Side-chain swaps in a minibinder against the 3-isopropylmalate dehydratase small subunit

The surface this binder covers is mostly helical, with hydrophobic side chains lying among arginines, lysines and other polar groups. It belongs to the small subunit of an archaeal 3-isopropylmalate dehydratase, and the 70-residue minibinder meets it with its second and third helices and the loop between them.

Target sequence: MDEINGFAYILGDDINTDDIVPSHTLTMRDPHEMAKCTLEFIDSQFVKEINKGNIIVAGENFGTGSSREEAVNVFKILGIKAIIAKSFARIYFRNLINVGIPGITLNKWNEKTFSKGDKLEISLDKGVIFNKTKNVKVEFAKIPEFLTKILNEGGIINQLKKKLSK

Starting binder: MKKPKEYIKKNYPEDEAKIAIQVIDELEERTKEFNKYQKKQGFKITEEDKIEIKKQIVKYSFQLLEELKK

Folding the sequences together gives this model.
């Protein structure tokens, strides 16, 4: 089943792609070294406290700015299972799906819905987030099937390789 | 790159060109479905967005061609 389990990591509004991938890292050849600098000027504890299996919960306009793949690739490397945001930049949303990370729009939430460290269970099939820590359930508009197919196959490149390799 | 299919036909062997063009076509079809979904969500796809999406389609087509070559 496609349930996603993880712990909430709370971020704010207007997190752009330069915040996610600082410009000084764009000359790095090793993407794992780049990932160590993720969000370092906005939240210096992010990489230290984030675990594989965590779920980002962010505010408005997540992923604005230039449409660089590095800004989703670092989250893949860090093991982010999903990103919940009040809204996403249009191209950033596409980039998330294309690397196999669910982007979930939930236009209203506050600290009574999510707090840092809350245990979350997400059902893409049902369009539901269950906060196990607060015993709260919230609904979101389901991601359409053609996009969940991309997510289930681990991203667009993997999906196309399967189709063309027979 | 302007007119990536023409560039590919000119610069690649016929069998590789057919694969890369097929990938571009597949990605263009997925873009139509993405656009339908995002329009239903209230987003307007700008001309700048279309340019960026086309760049990404070309980038993915070359990446996949290189991964499928022997």

All structures and changes in binding described here are computed, not measured. Each trial makes its swaps in the best design so far and is compared with it.

Trial 1. If you don't mind my asking, does I53D loosen the binder's hold on the target?

Prediction: No, the modelled hold is about the same. In the binder's third helix, Ile53 rests against target Ile91 and Arg94, whereas aspartate forms salt bridges with Arg90 and Arg94. Charge pairing may make up for the lost packing. Isoleucine stays.

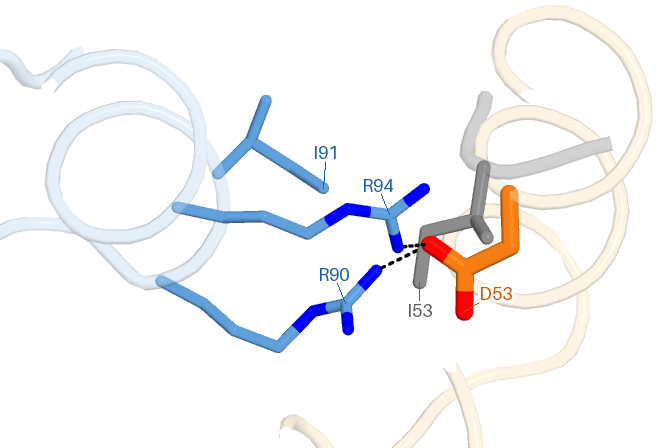
I53D, with the old side chain in gray, the new one in orange, and target Arg90, Ile91 and Arg94 in blue. These views use one predicted model apiece and draw its polar contacts as dashes; the discussion ignores those that don't recur across predictions.

Trial 2. Hey, L64G: good idea or bad idea for binding?

Prediction: Bad idea; computed binding drops. Leu64, in the binder's third helix, lies against target Leu160, Lys161 and Leu164, while glycine only grazes Ile157. Removing the side chain probably uncovers this patch and may also destabilize the helix, so leucine remains.

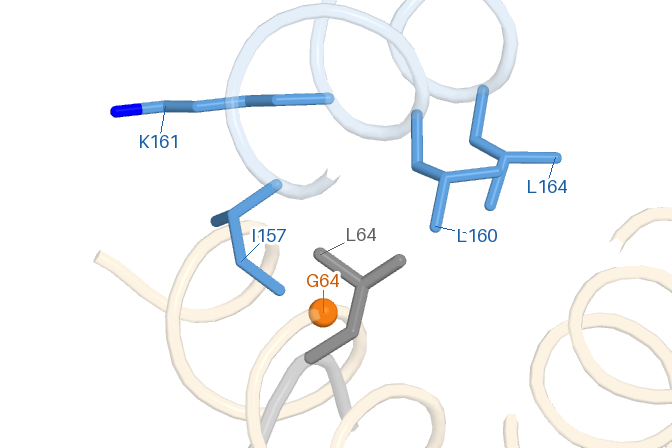
L64G with target Ile157, Leu160, Lys161 and Leu164.

Trial 3. Does the R30Y variant gain or lose affinity compared with the best design so far?

Prediction: It gains predicted affinity. Arg30, in the binder's second helix, touches target Ile156 and hydrogen-bonds to Gln159, but sits near the like charge of Lys163. Tyrosine nestles against target Phe146, Leu147, Ile150 and Ile156 and hydrogen-bonds to Asn98. A neutral ring with a polar tip seems to suit this hydrophobic patch, and it removes the repulsion. R30Y is carried forward.

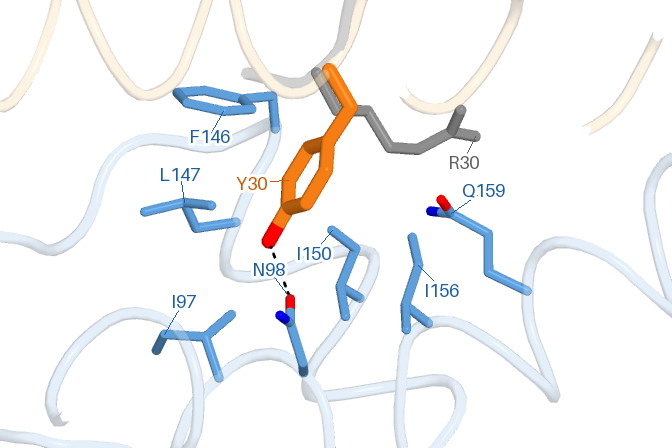
R30Y with target Asn98, Phe146, Leu147, Ile150, Ile156 and Gln159.

Trial 4. Is binding gained or reduced with F34R?

Prediction: Greatly reduced, in the model. One turn along the same helix, binder Phe34 contacts target Phe93, Arg94, Ile97 and Leu147. Arginine keeps much of that contact and adds hydrogen bonds to the target backbone, but brings a positive charge close to Arg94. Repulsion in largely nonpolar surroundings is the likely cost, and the swap is dropped.

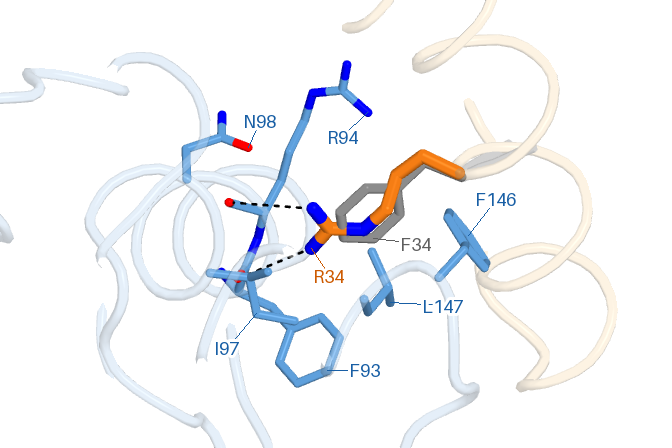
F34R with target Phe93, Arg94, Ile97 and Leu147.

Trial 5. Would the F34S variant bind more weakly than the best design so far, or more strongly?

Prediction: Probably neither; expect roughly equal binding. Serine only brushes target Arg94 and Leu147, but binder Tyr30 picks up contacts with target Arg94 and Ile97, which may compensate. This suggests that arginine's penalty here comes from what it introduces more than from the missing ring. Phenylalanine stays.

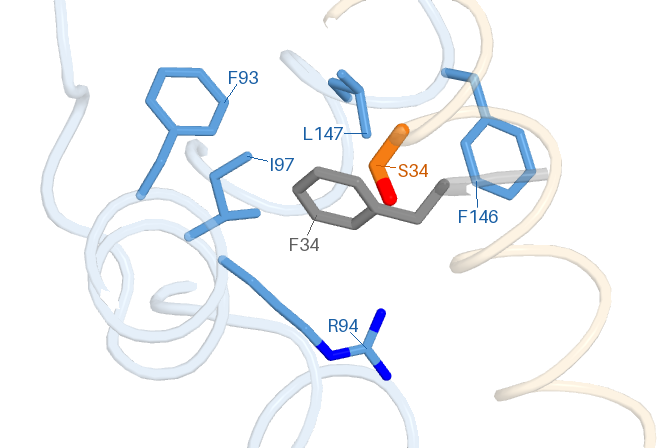
F34S with target Phe93, Arg94, Ile97 and Leu147.

Trial 6. May I ask whether Q63I weakens the binder's hold?

Prediction: No, the computed hold is essentially unaffected. Gln63, in the binder's third helix, leans on target Ile157, which isoleucine scarcely reaches. Extra hydrophobicity presumably offers little without close contact, and the swap is not kept.

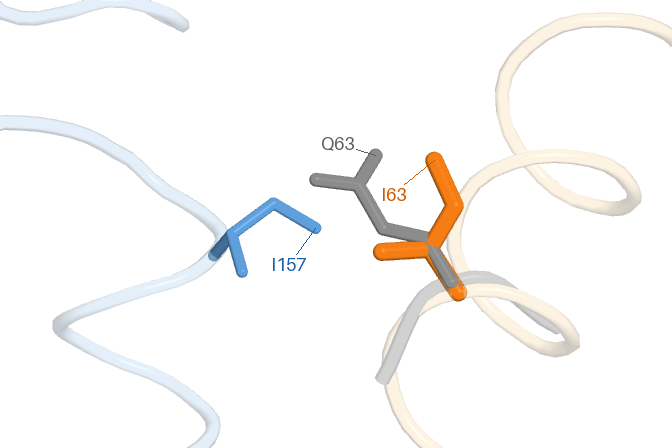
Q63I with target Ile157.

Trial 7. How about N35V: good or bad for binding?

Prediction: Neither, really. Modelled binding holds steady. Asn35, in the binder's second helix, hydrogen-bonds to target Arg94, while valine makes no lasting contact. Binder Thr31 takes up a bond to that arginine, perhaps covering the loss. Asparagine is retained.

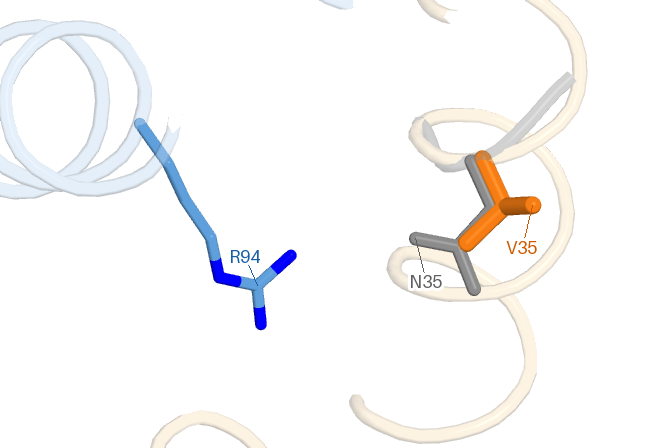
N35V with target Arg94.

Trial 8. Does Q63T gain or lose affinity relative to the best design so far?

Prediction: Neither; expected affinity is conserved. The shorter threonine gives up binder Gln63's contact with target Ile157. Together with the isoleucine result, this suggests that the contact contributes little. Glutamine stays.

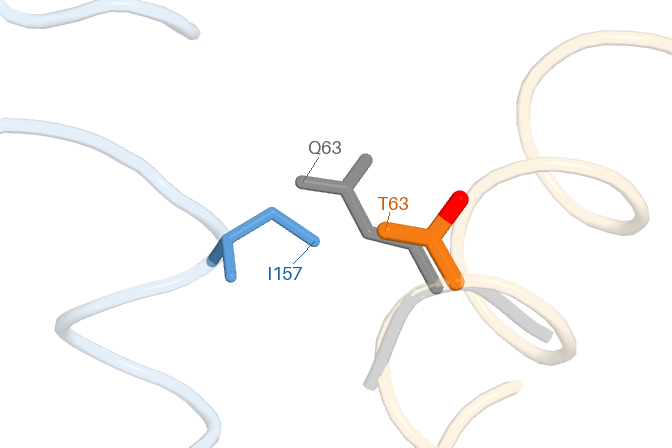
Q63T with target Ile157.

Trial 9. Is binding gained or reduced with E52I?

Prediction: Gained, as modelled. Glu52, in the binder's third helix, touches and hydrogen-bonds to Ser67 in a target loop. Isoleucine keeps the contact without the bond, so the contacts alone don't explain the gain. One possibility is that a nonpolar side chain is less costly to shield from water than a carboxylate. E52I is carried forward.

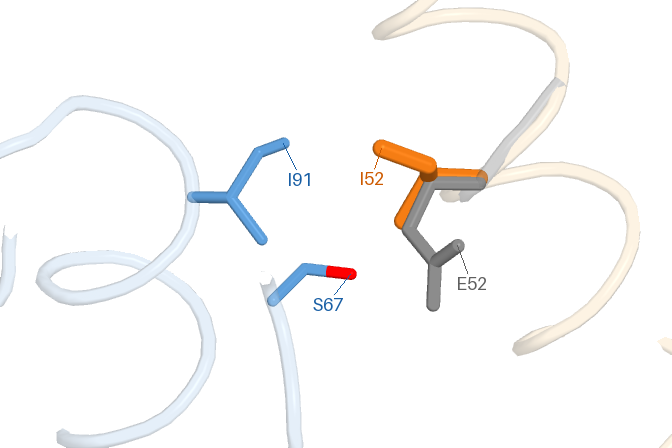
E52I with target Ser67 and Ile91.

Trial 10. Would I45W/Y60V make binding weaker or stronger?

Prediction: Weaker, most likely, going by the model. Binder loop position 45 only skims the target with either side chain. Tyr60, in the binder's third helix, lies against target Glu69, Asn98, Ile156 and Ile157 and hydrogen-bonds to Glu69, while valine reaches only Ile157. Losing the tyrosine is a plausible cause, though neither swap is tested alone. Both are dropped.

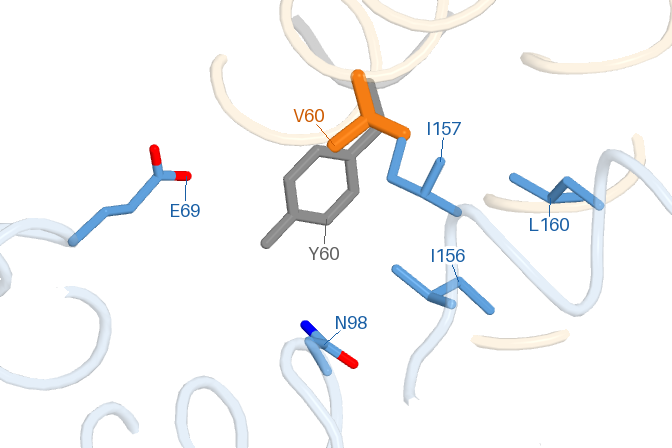
Y60V with target Glu69, Asn98, Ile156 and Ile157.

Trial 11. I hope you don't mind my asking, but does N35D reduce the binder's grip?

Prediction: No, the predicted grip is much the same. The hydrogen bond from binder Asn35 to target Arg94 becomes a salt bridge. Since valine is tolerated too, bonding from this position appears to matter little. The swap is set aside.

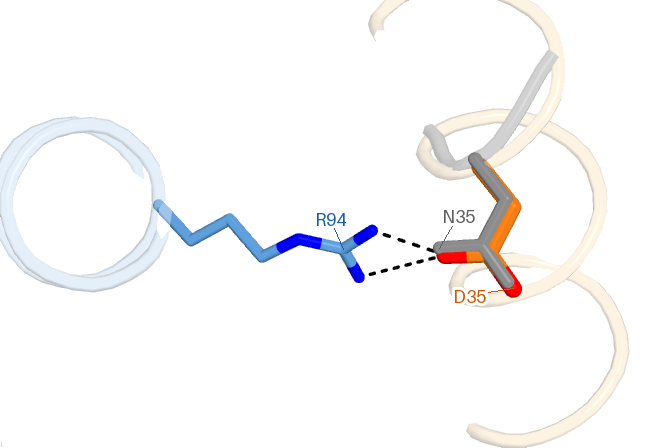
N35D with target Arg94.

Trial 12. Hey, V23A/N35R: good idea or bad idea?

Prediction: Good idea; computed affinity rises. In the binder's second helix, position 23 only grazes target Leu160 and Leu164 before and after, and Arg35 has no stable contact where asparagine bonded to target Arg94. That target arginine now meets binder Tyr30 and hydrogen-bonds to binder Thr31 and Gln56, while leaving Gln38. The rearrangement may explain the gain, but neither swap can be credited alone. Both are carried forward.

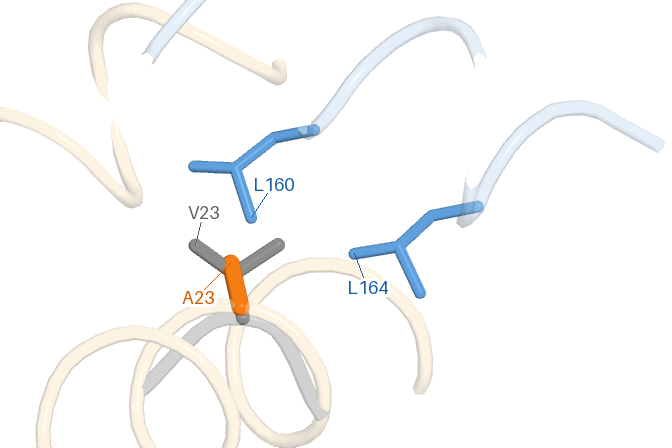
V23A with target Leu160 and Leu164.

Trial 13. Does F34W/L64T gain or lose affinity against the best design so far?

Prediction: Neither; modelled affinity is conserved. Binder Trp34 keeps phenylalanine's partners and adds target Phe146, while Thr64 still meets target Leu160 and Lys161, as glycine does not. Each swap could be neutral, or their effects could cancel. Neither is kept.

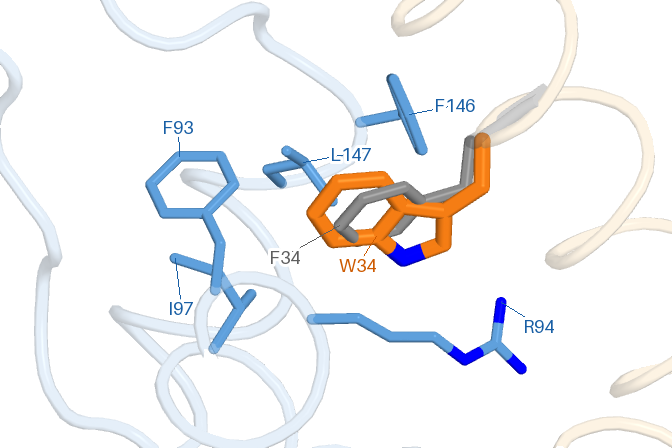
F34W with target Phe93, Arg94, Ile97, Phe146 and Leu147.

Trial 14. Is binding gained or reduced with I52V?

Prediction: Neither; it is expected to stay level. Valine touches target Ser67 just as binder Ile52 does, which fits the idea that nonpolar character matters more here than exact size. Isoleucine remains.

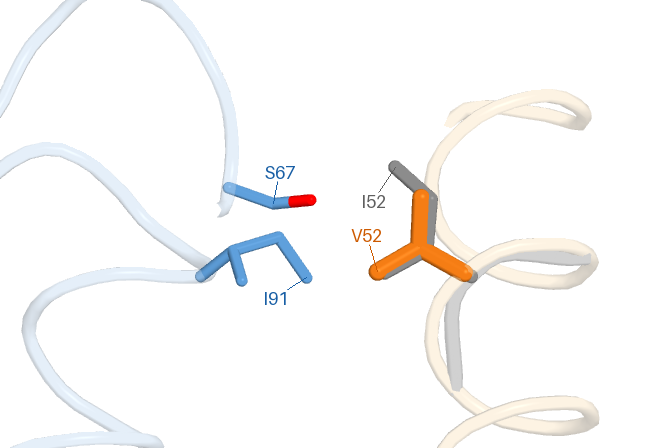
I52V with target Ser67 and Ile91.

Trial 15. Would the Q22K variant bind more weakly or more strongly?

Prediction: Probably neither; computed binding is roughly equal. In the binder's second helix, Gln22 and Lys22 both rest on target Leu164, and the added charge finds no partner on the target. Glutamine stays.

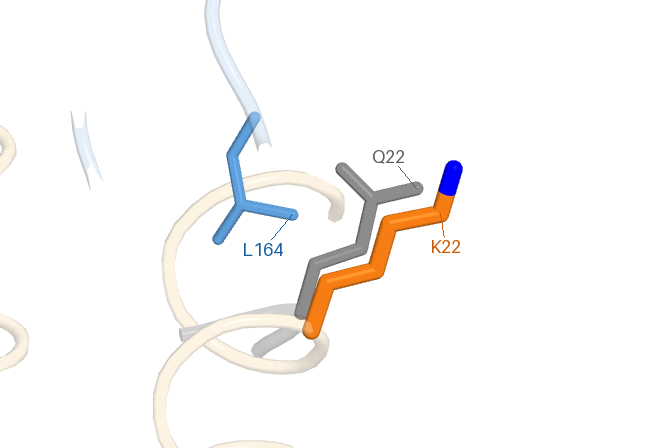
Q22K with target Leu164.

Trial 16. Might I ask whether Y37F loosens the hold on the target?

Prediction: No, the modelled hold hardly changes. Either ring at this site in the binder's second helix contacts target Phe93, Pro144, Phe146 and Leu147, so the hydroxyl looks dispensable. Tyrosine is retained.

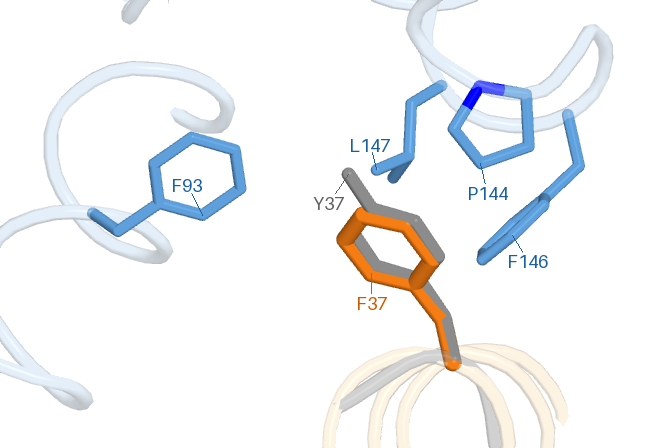
Y37F with target Phe93, Pro144, Phe146 and Leu147.

Trial 17. And D49E: good idea or bad idea for binding?

Prediction: Neither, really. Predicted binding holds steady. From the binder's third helix, both acids form a salt bridge with target Arg90 and touch Ile91, so the pairing seems to tolerate either length. Aspartate stays.

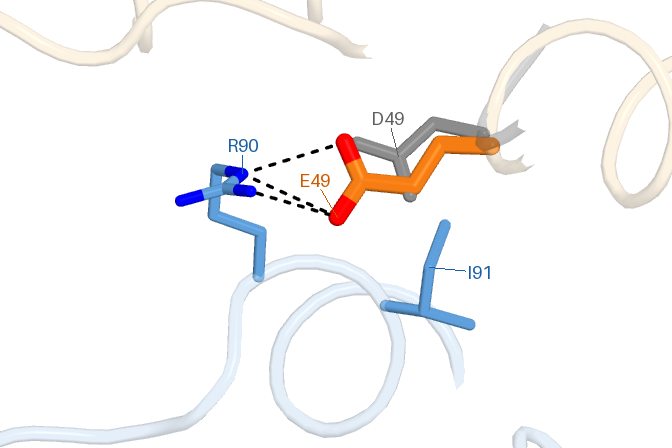
D49E with target Arg90 and Ile91.

Trial 18. Does T46Q gain or lose affinity for the target?

Prediction: Neither; computed affinity is conserved. Thr46, in the binder's loop, hardly reaches target Arg90, while the longer glutamine settles against it. The added contact is apparently too minor to matter, and the swap is not kept.

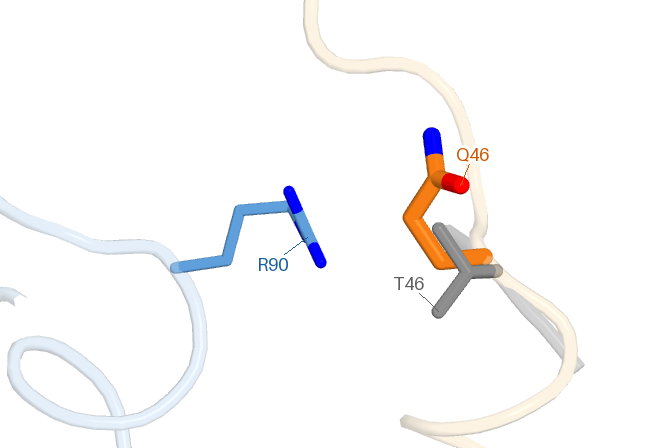
T46Q with target Arg90.

Trial 19. Is binding gained or reduced with E26D?

Prediction: Neither; it is about unchanged in the model. Glu26, in the binder's second helix, forms a salt bridge with target Lys163 and touches Leu160. The shorter aspartate keeps only the salt bridge, suggesting that the lost packing is minor. Glutamate remains.

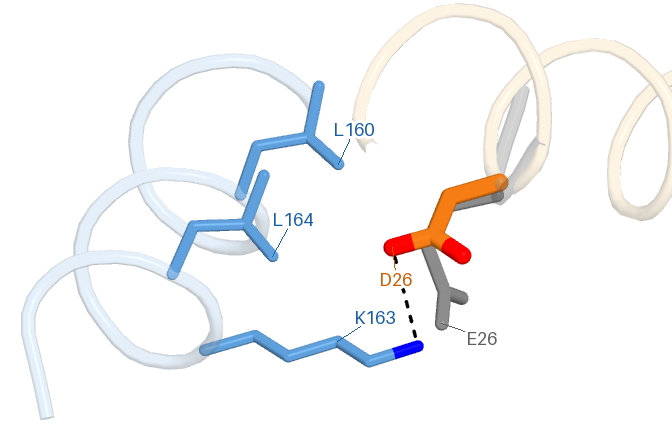
E26D with target Leu160, Lys163 and Leu164.

The best design overall comes from trial 12 and carries V23A/R30Y/N35R/E52I. It is predicted to bind far better than the start, and its interface is modelled with confidence.

Final binder: MKKPKEYIKKNYPEDEAKIAIQAIDELEEYTKEFRKYQKKQGFKITEEDKIIIKKQIVKYSFQLLEELKK

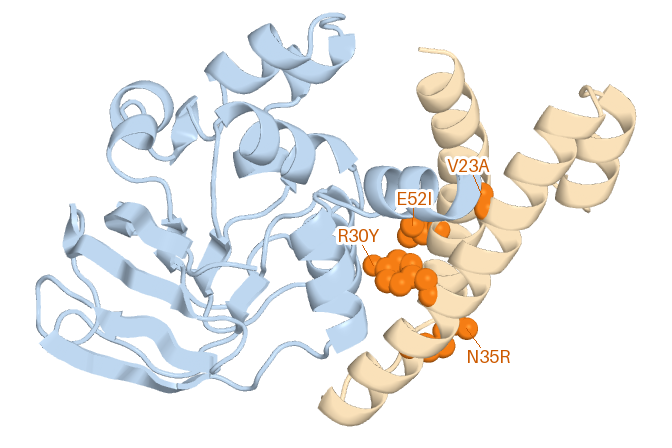
The final complex, with the target in pale blue, the binder in pale orange, and side chains that differ from the start as orange spheres.

So what does this target want from a binder? The predictions favor broad coverage of its hydrophobic surface, with polar groups placed to meet its polar residues. Tyrosine at binder position 30 does both, covering target Phe146, Leu147, Ile150 and Ile156 while bonding to Asn98. Binder Tyr60 probably plays a similar part, although the evidence comes from a paired swap. Position 64 favors a side chain that reaches target Leu160 and Lys161, and position 52 favors isoleucine or valine over glutamate. Either tyrosine or phenylalanine serves at 37, and Ala23 with Arg35 is favored as a pair.

Around this core, binder Glu26, Asp49 and Glu67 pair with target Lys163, Arg90 and Lys161, respectively, and either acid works at 26 and 49. New salt bridges from binder positions 35 or 53 bring no predicted gain, nor do the swaps tried at 22, 46 and 63. The predictions argue against glycine at 64, against the I45W/Y60V combination, and most strongly against arginine at 34, where its positive charge sits beside the target's Arg94.